Design review of a minibinder against Globisporangium ultimum C-factor

Target sequence (C-factor, possibly a single domain of it): RAIDLLINNAGINVSGNLASTTKADLLKQFEINAVGPFVVTRAFIPHLKAAVAKHGSANVAQISSYVGSITLNVGTAYGYRTSKTALNMINSCLAFDLKNDNIGSFVLHPGYVATDMSRGGVDLVVGDVVLKAISTDTSVRDLISVIGNFAIANSGKFYNHTGEQIPW

Starting design, 83 residues: MSLGERLSEERVRELAREVLGDNPGDRVRSFDREPDFVSLTLEAPYGGDTVFASPSAADDEETLIRNLRFFKTLARVLREAAQ

Here is the predicted structure of the unmutated complex.
Amino acid sequence: RAIDLLINNAGINVSGNLASTTKADLLKQFEINAVGPFVVTRAFIPHLKAAVAKHGSANVAQISSYVGSITLNVGTAYGYRTSKTALNMINSCLAFDLKNDNIGSFVLHPGYVATDMSRGGVDLVVGDVVLKAISTDTSVRDLISVIGNFAIANSGKFYNHTGEQIPW
Amino acid sequence: MSLGERLSEERVRELAREVLGDNPGDRVRSFDREPDFVSLTLEAPYGGDTVFASPSAADDEETLIRNLRFFKTLARVLREAAQ
């Protein structure tokens, strides 16, 4: 069956600094946030190829986070940051492997999403940066817009939900 | 910890029905449980399939419900865009 778009969205975030990060939480985040998208994407490659044969292209959207950027790193959150950096590297490898199949693979930051609006949209301050909370509806609309602009020439790239590239 | 099994297939299907409901365009076409993940294929509002997948190691109910709600919102927005 042809699948035009695969979205890997599942993930966890377990906080931790240098002193508090456990091996177990580090490995769990790596397993869910990085290994998970890899095994799912690999299992779906035949379906993505079927979509290319039928419709000319197919894409994978990997839901990552700006915290996976080494360039933008401000420290702490060892498990979460490293797991998302690993996902970004996996995506880069996928872009090379799938280019000749006309299958794009992209990593996206979905924004700082307030998943329970009853808790309010409390902004988060990280270093000098204030992260504005957005609704799930806003995040999804933004992501669909970014996905709609995917092109194979841009496969492997890391995008903010608002469309600009995030550095590695 | 081994991958693959904290929520039964029956429970995953039950939660999917509860979150996604039976509205046109919110329907799940298929559920698939694989050794390392579960997946849902949603009926596309305008001709393509949308697949969401959850690694089995992330099989707790709270994580699954959040992921399902994300995909319900996605399906609704895609439906609106097709009109």

The site combined a strand, the target's Leu5 to Asn8, with helical surfaces on either side. The binder's third strand lay along it, with Val51 against the target's Ile3, Leu6 and Phe44, while Phe37 in the second strand covered the target's Val40, Ala43 and Phe44. The binder's second helix presented Phe70, Leu74 and Val77 to a hydrophobic patch around the target's Val140 and Ile144, and Arg76 and Glu80 paired with the target's Asp137 and Arg141.

All structures and outcomes here were predicted, with no affinity measurements behind them. Each mutant was built on and compared with the working design, the best so far. Residues belong to the binder unless assigned to the target.

The mutant p.Ala53Leu + p.Ala58Val + p.Phe71Val underperformed the starting design in silico. Both third-strand alanines had fitted against the target, at Val40 and Ile32, whereas Leu53 only grazed it and Val58 lost contact. Position 71 made no lasting contact either way. The binder moved and Val51 lost part of its packing, suggesting that the added bulk unseated the strand.

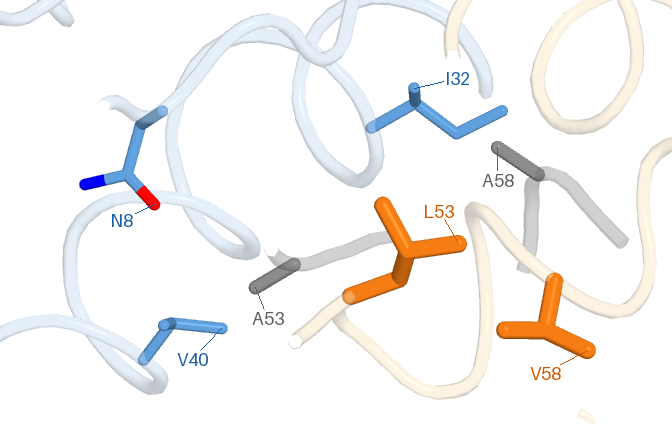
The changes p.Ala53Leu + p.Ala58Val near the target's Asn8, Ile32 and Val40, with old side chains gray, new ones orange and target residues blue. Dashes in these pictures mark polar contacts in a single prediction; the discussion ignores those that don't recur across predictions.

With p.Asp36Pro + p.Phe37His + p.Thr41Val, the binder outperformed the start in silico and became the working design. Loop residue 36 left the target's Val39, His37 kept only the target's Val40, and position 41 stayed clear. Elsewhere, Ala53 gained a backbone hydrogen bond to the target's Asn9, and Asp49 a salt bridge to the target's Arg1. Better strand seating may explain the gain, though no single change could be credited.

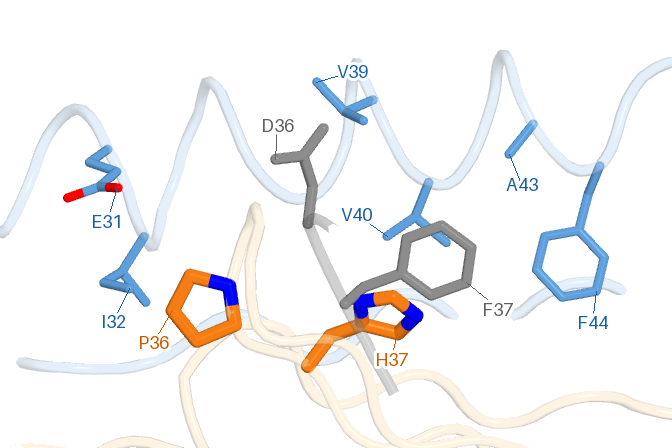
The changes p.Asp36Pro + p.Phe37His with the target's Val39, Val40, Ala43 and Phe44.

The pair p.Pro55Thr + p.Leu74Phe made little difference and was not kept. Third-strand residue 55 traded the target's Ala10, Gly36 and Pro37 for its Ile32. In the helix, Phe74 retained the target's Val140 and Ile144 and also reached its Ile7 and Ile147. The patch apparently had room for an aromatic ring.

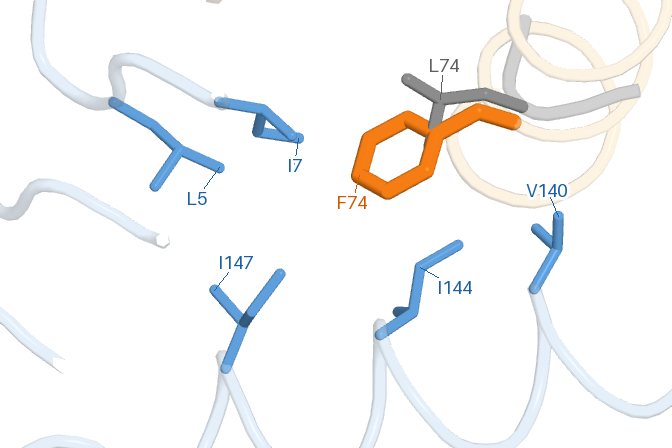
The change p.Leu74Phe among the target's Ile7, Val140, Ile144 and Ile147.

Next came p.Arg66Gln + p.Phe70Gln, which underperformed in silico. Gln66 met the target's Thr115, but Gln70 exchanged the ring's contacts with the target's Thr136, Val140 and Leu143 for a hydrogen bond to its Asn9. Neighbouring Thr73 also left the target's Thr136. A polar bond was probably poor compensation for uncovering hydrophobic surface.

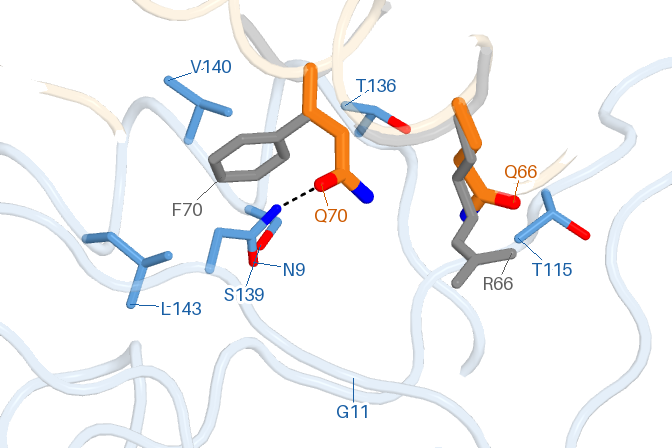
The changes p.Arg66Gln + p.Phe70Gln near the target's Asn9, Thr115, Val140 and Leu143.

In the loop before the third strand, p.Gly48Ala + p.Asp49Leu underperformed the working design in silico. Position 48 remained peripheral. Leu49 rested against the target's Arg1 and Ile3, but the salt bridge to that arginine disappeared, as did backbone pairing with the target's Leu5. This charged approach to the strand seemed to suit aspartate better, although losing glycine's flexibility could also have mattered.

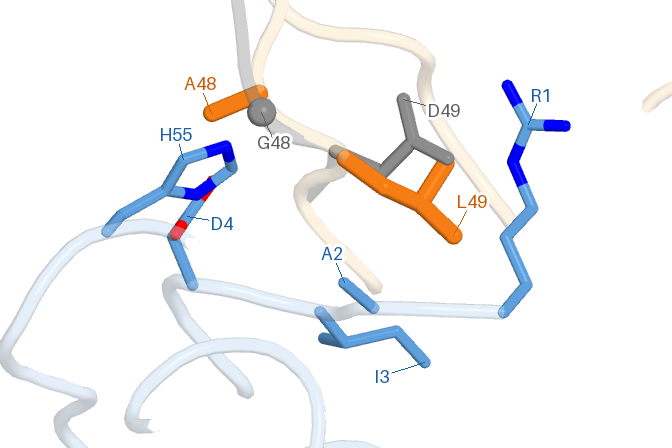
The changes p.Gly48Ala + p.Asp49Leu beside the target's Arg1, Ile3 and Asp4.

The mutant p.Gly25Asp + p.Val51Ala performed on a par with the working design, which stayed in place. Loop position 25 was off the interface. Ala51 no longer reached the target's Leu6 but kept its other packing and its backbone bonds to the target's Leu5 and Ile7. Val41 now touched the target's Ile3, perhaps offsetting the smaller side chain.

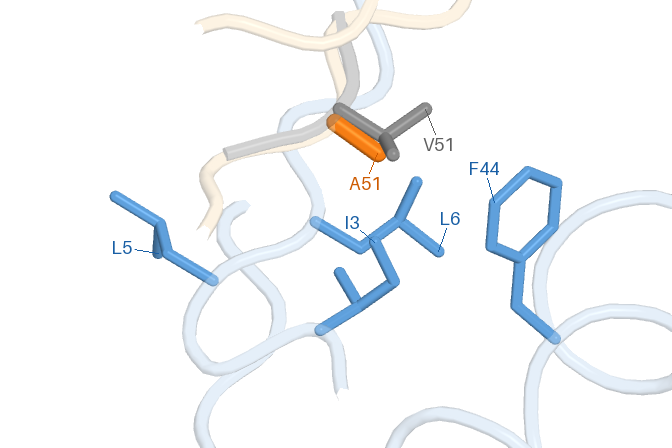
The change p.Val51Ala with the target's Ile3, Leu5, Leu6 and Phe44.

Introducing p.Pro36Lys + p.Val77Lys gave a binder that underperformed in silico. Lys36 brought a positive charge close to the target's Lys28. Lys77 kept valine's contacts and added the target's Asp137, but it also lay against the target's Arg141, which lost its salt bridge with Glu80. Repulsion at either site was a plausible cause.

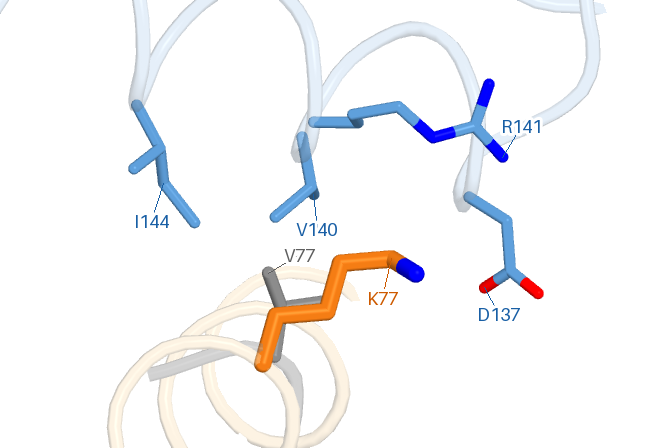
The change p.Val77Lys near the target's Asp137, Val140, Arg141 and Ile144.

In the second strand, p.His37Phe + p.Tyr46Ser left performance essentially unchanged and was not adopted. The restored phenylalanine touched the target's Val40 just as histidine had, and neither residue at 46 held a contact. Histidine therefore seemed inessential to the earlier gain.

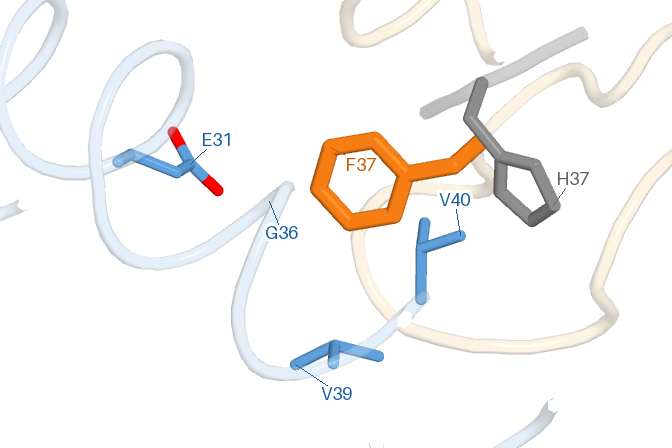
The change p.His37Phe near the target's Glu31, Val39 and Val40.

The combination p.Glu43Lys + p.Phe52Ala came out about level, leaving the working design as it was. Second-strand residue 43 gave up a salt bridge to the target's Arg1, and Ala52 only brushed the target's Ile7, where the ring had covered both it and the target's Asn9. New contacts from Phe70 to that asparagine and from Asp59 to the target's Lys28 may have compensated.

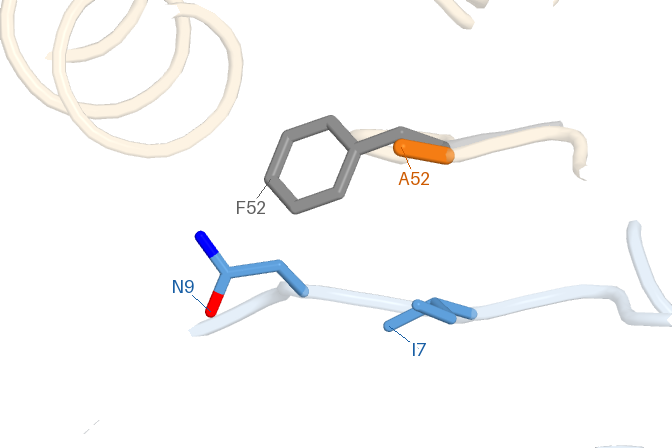
The change p.Phe52Ala beside the target's Ile7 and Asn9.

On the second helix, p.Leu74Asn + p.Val77His underperformed in silico. Asn74 kept the target's Val140 but lost its Ile144. His77 preserved valine's contacts and hydrogen-bonded to the target's Asp137, yet Glu80 again parted from the target's Arg141. Polar groups appeared ill suited to this hydrophobic patch, even when one found a partner.

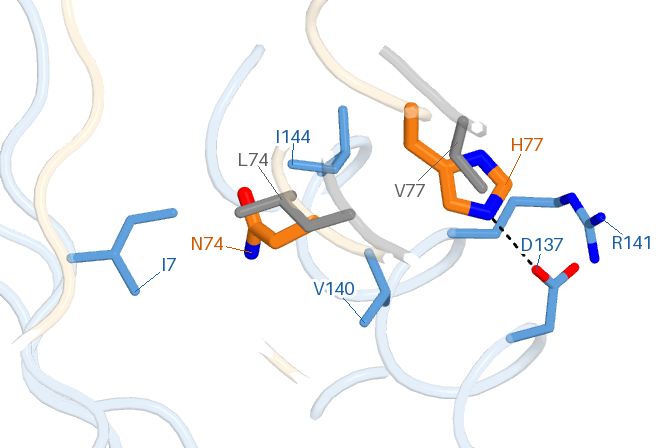
The changes p.Leu74Asn + p.Val77His with the target's Asp137, Val140, Arg141 and Ile144.

The mutant p.Glu43Leu + p.Ser54Arg underperformed in silico by a wide margin. Leu43 replaced the salt bridge to the target's Arg1 with simple packing, and third-strand Arg54 lost serine's faint contact with the target's Asn9. Losing that bridge had been tolerated with Lys43, which cast suspicion on the bulky arginine, but the contacts did not explain so large a drop.

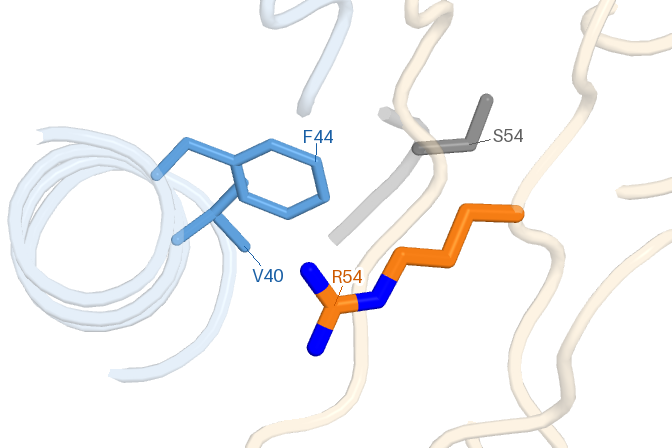
The change p.Ser54Arg with the target's Val40 and Phe44, the old binder laid onto the new pose.

Making p.Pro35Asp + p.Ser39His had no clear effect, and neither change was retained. Loop residue Pro35 had rested on the target's Gly36 and Val39, whereas aspartate only skimmed the valine. His39 reached from the second strand to the target's Val40, so the loss and gain may have cancelled.

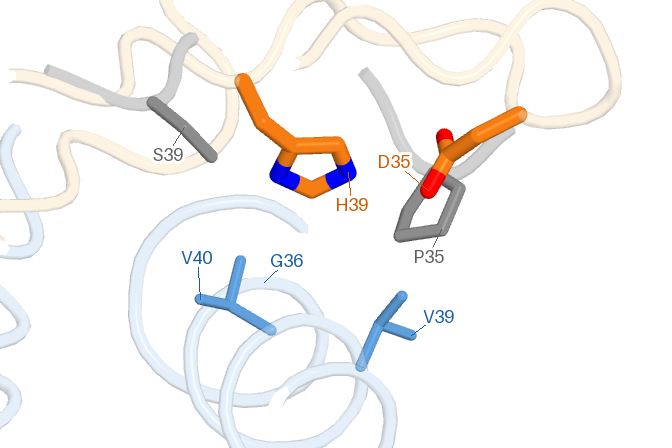
The changes p.Pro35Asp + p.Ser39His near the target's Gly36, Val39 and Val40, the old binder laid onto the new pose.

The pair p.Val51Ala + p.Thr63Ile roughly matched the working design without replacing it. Ala51 again gave up the target's Leu6 while preserving strand pairing, and Ile63 in the helix made firmer contact with the target's Ile12. The repeated tolerance of alanine suggested that backbone bonds mattered more at 51 than side-chain size.

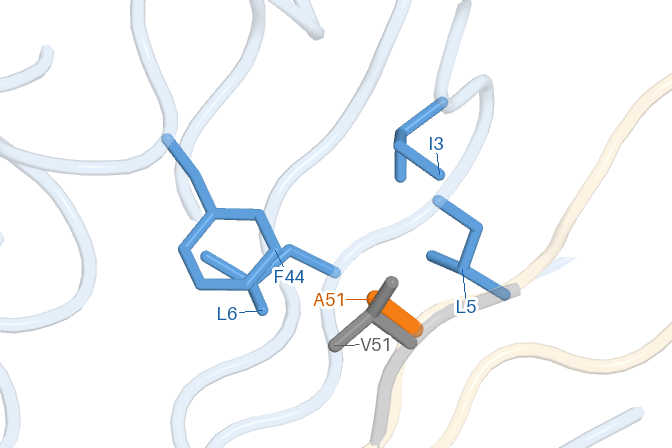
The change p.Val51Ala among the target's Ile3, Leu5, Leu6 and Phe44.

Carrying p.Pro55Ala + p.Ala81Arg, the next mutant outperformed in silico and took over as the working design. Ala55 exchanged proline's packing for a light touch on the target's Asn9, while Arg81 reached the target's Ile144 from the helix. The binder repositioned: Arg29 left the like-charged target Arg1 for the target's Phe44, and Asp49 lost its salt bridge. The strand pairing slid by one residue, with Phe52 inheriting Val51's role. Removing proline frees a backbone NH and may have eased this move, but the changes were not tested separately.

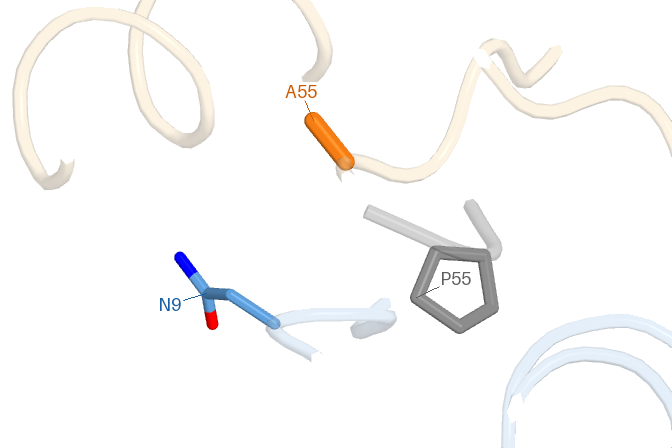
The change p.Pro55Ala beside the target's Asn9, the old binder laid onto the new pose.

Against this working design, p.Pro35Phe + p.Phe52Leu underperformed in silico. Phe35 kept proline's contacts with the target's Glu31, Val35 and Gly36. Leu52 likewise kept the backbone pairing and the target's Ile3, Leu6 and Phe44. The changed positions offered no clear explanation, though Tyr46 came away from the target's Asp4, Leu5 and Ile147.

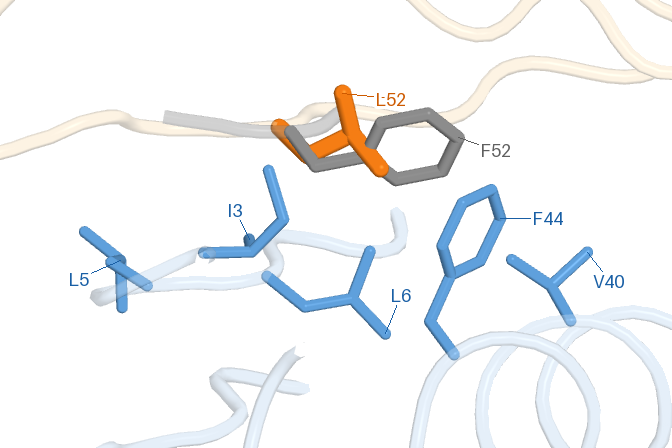
The change p.Phe52Leu with the target's Ile3, Leu5, Leu6 and Phe44.

The combination p.Arg6Tyr + p.Glu18Arg + p.Ala44Ser underperformed in silico. Loop residue Tyr6 gained a hydrogen bond to the target's Glu31, while positions 18 and 44, in the first helix and second strand, stayed off the interface. Arg29 lost the target's Phe44 and Pro35 the target's Val35, so the cost may have been indirect.

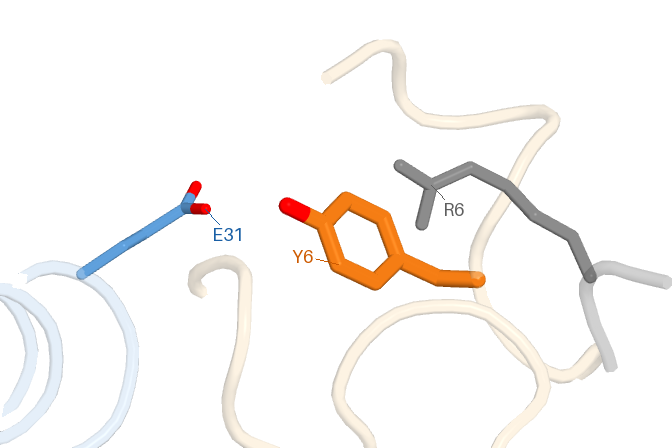
The change p.Arg6Tyr near the target's Glu31, the old binder laid onto the new pose.

With p.Pro35Val + p.Ala55Leu, the binder underperformed in silico. Val35 retained only the target's Glu31, and the larger Leu55 merely grazed the target's Asn9 and Ala10. Arg29 again left the target's Phe44. Both mutants that replaced Pro35 in this pose had fared worse, hinting that its rigidity helped, although each carried another change.

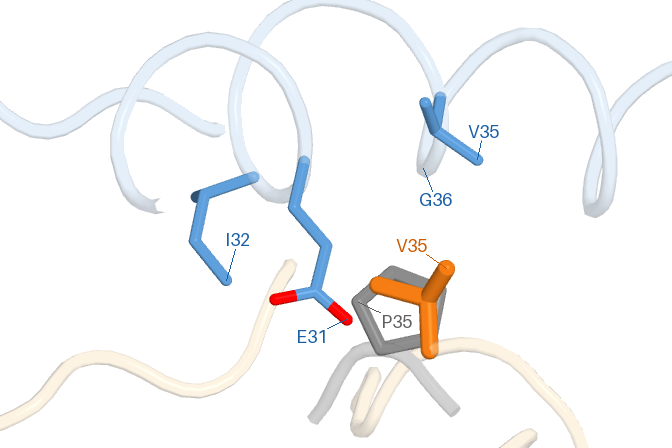
The change p.Pro35Val near the target's Glu31, Ile32, Val35 and Gly36.

The mutant p.Ser39Thr + p.Arg66Glu outperformed the working design in silico and replaced it. Position 39 had no lasting contact before or after, and helix residue 66 met the target's Thr115 with either charge, so local contacts did not explain the gain. The binder moved again, bringing Arg29 to the target's His47, Pro36 to its Lys28 and His37 to its Ile32. The strand slid another residue, with Ala53 now bonded to the target's Leu5 and Ile7. Threonine's preference for strands may have contributed.

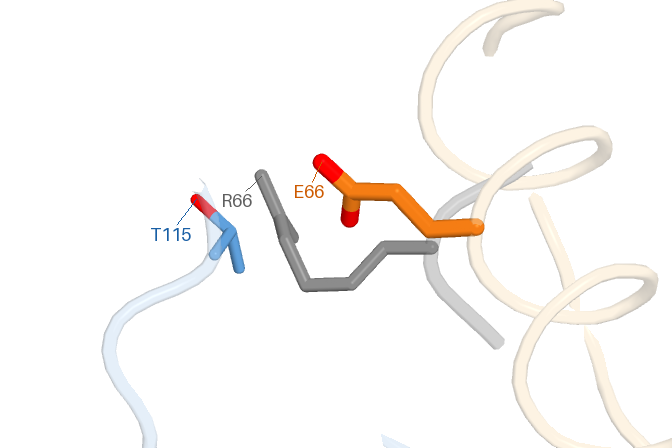
The change p.Arg66Glu beside the target's Thr115.

That mutant was the best overall, far outperforming the start in silico with a confidently predicted interface. It carried p.Asp36Pro + p.Phe37His + p.Ser39Thr + p.Thr41Val + p.Pro55Ala + p.Arg66Glu + p.Ala81Arg.

Final design: MSLGERLSEERVRELAREVLGDNPGDRVRSFDREPPHVTLVLEAPYGGDTVFASASAADDEETLIENLRFFKTLARVLRERAQ

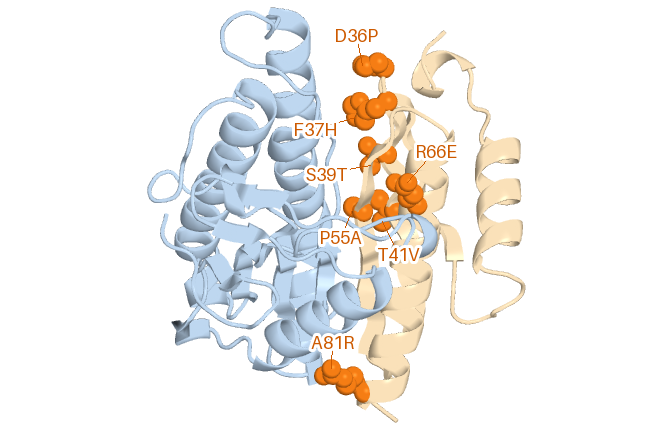
The whole final complex, with the target pale blue, the binder pale orange and side chains that differ from the start as orange spheres.

For this target, the predictions favored a strand paired along its Asp4 to Asn9, beside a helix covering its Val140, Leu143 and Ile144. In the final arrangement, Val51, Ala53 and Ala55 supplied the backbone bonds, with Val41 and Ala53 against the target's Phe44. Small residues suited 53 and 55, and mutants carrying leucine at either, or arginine at 54, fared worse. Because the pairing slid, lessons about individual strand positions depended on the pose.

On the helix, the predictions favored hydrophobic side chains: phenylalanine at 70, leucine or phenylalanine at 74 and valine at 77. Complementary charges belonged around the rim, where Arg76, Glu80, Asp49 and Asp59 paired with the target's Asp137, Arg141, Lys54 and Lys28, respectively. The changes to avoid, on this computed evidence from combined edits, were polar residues within the hydrophobic patch, lysines near the target's Lys28 or Arg141, and extra bulk at 53 to 55.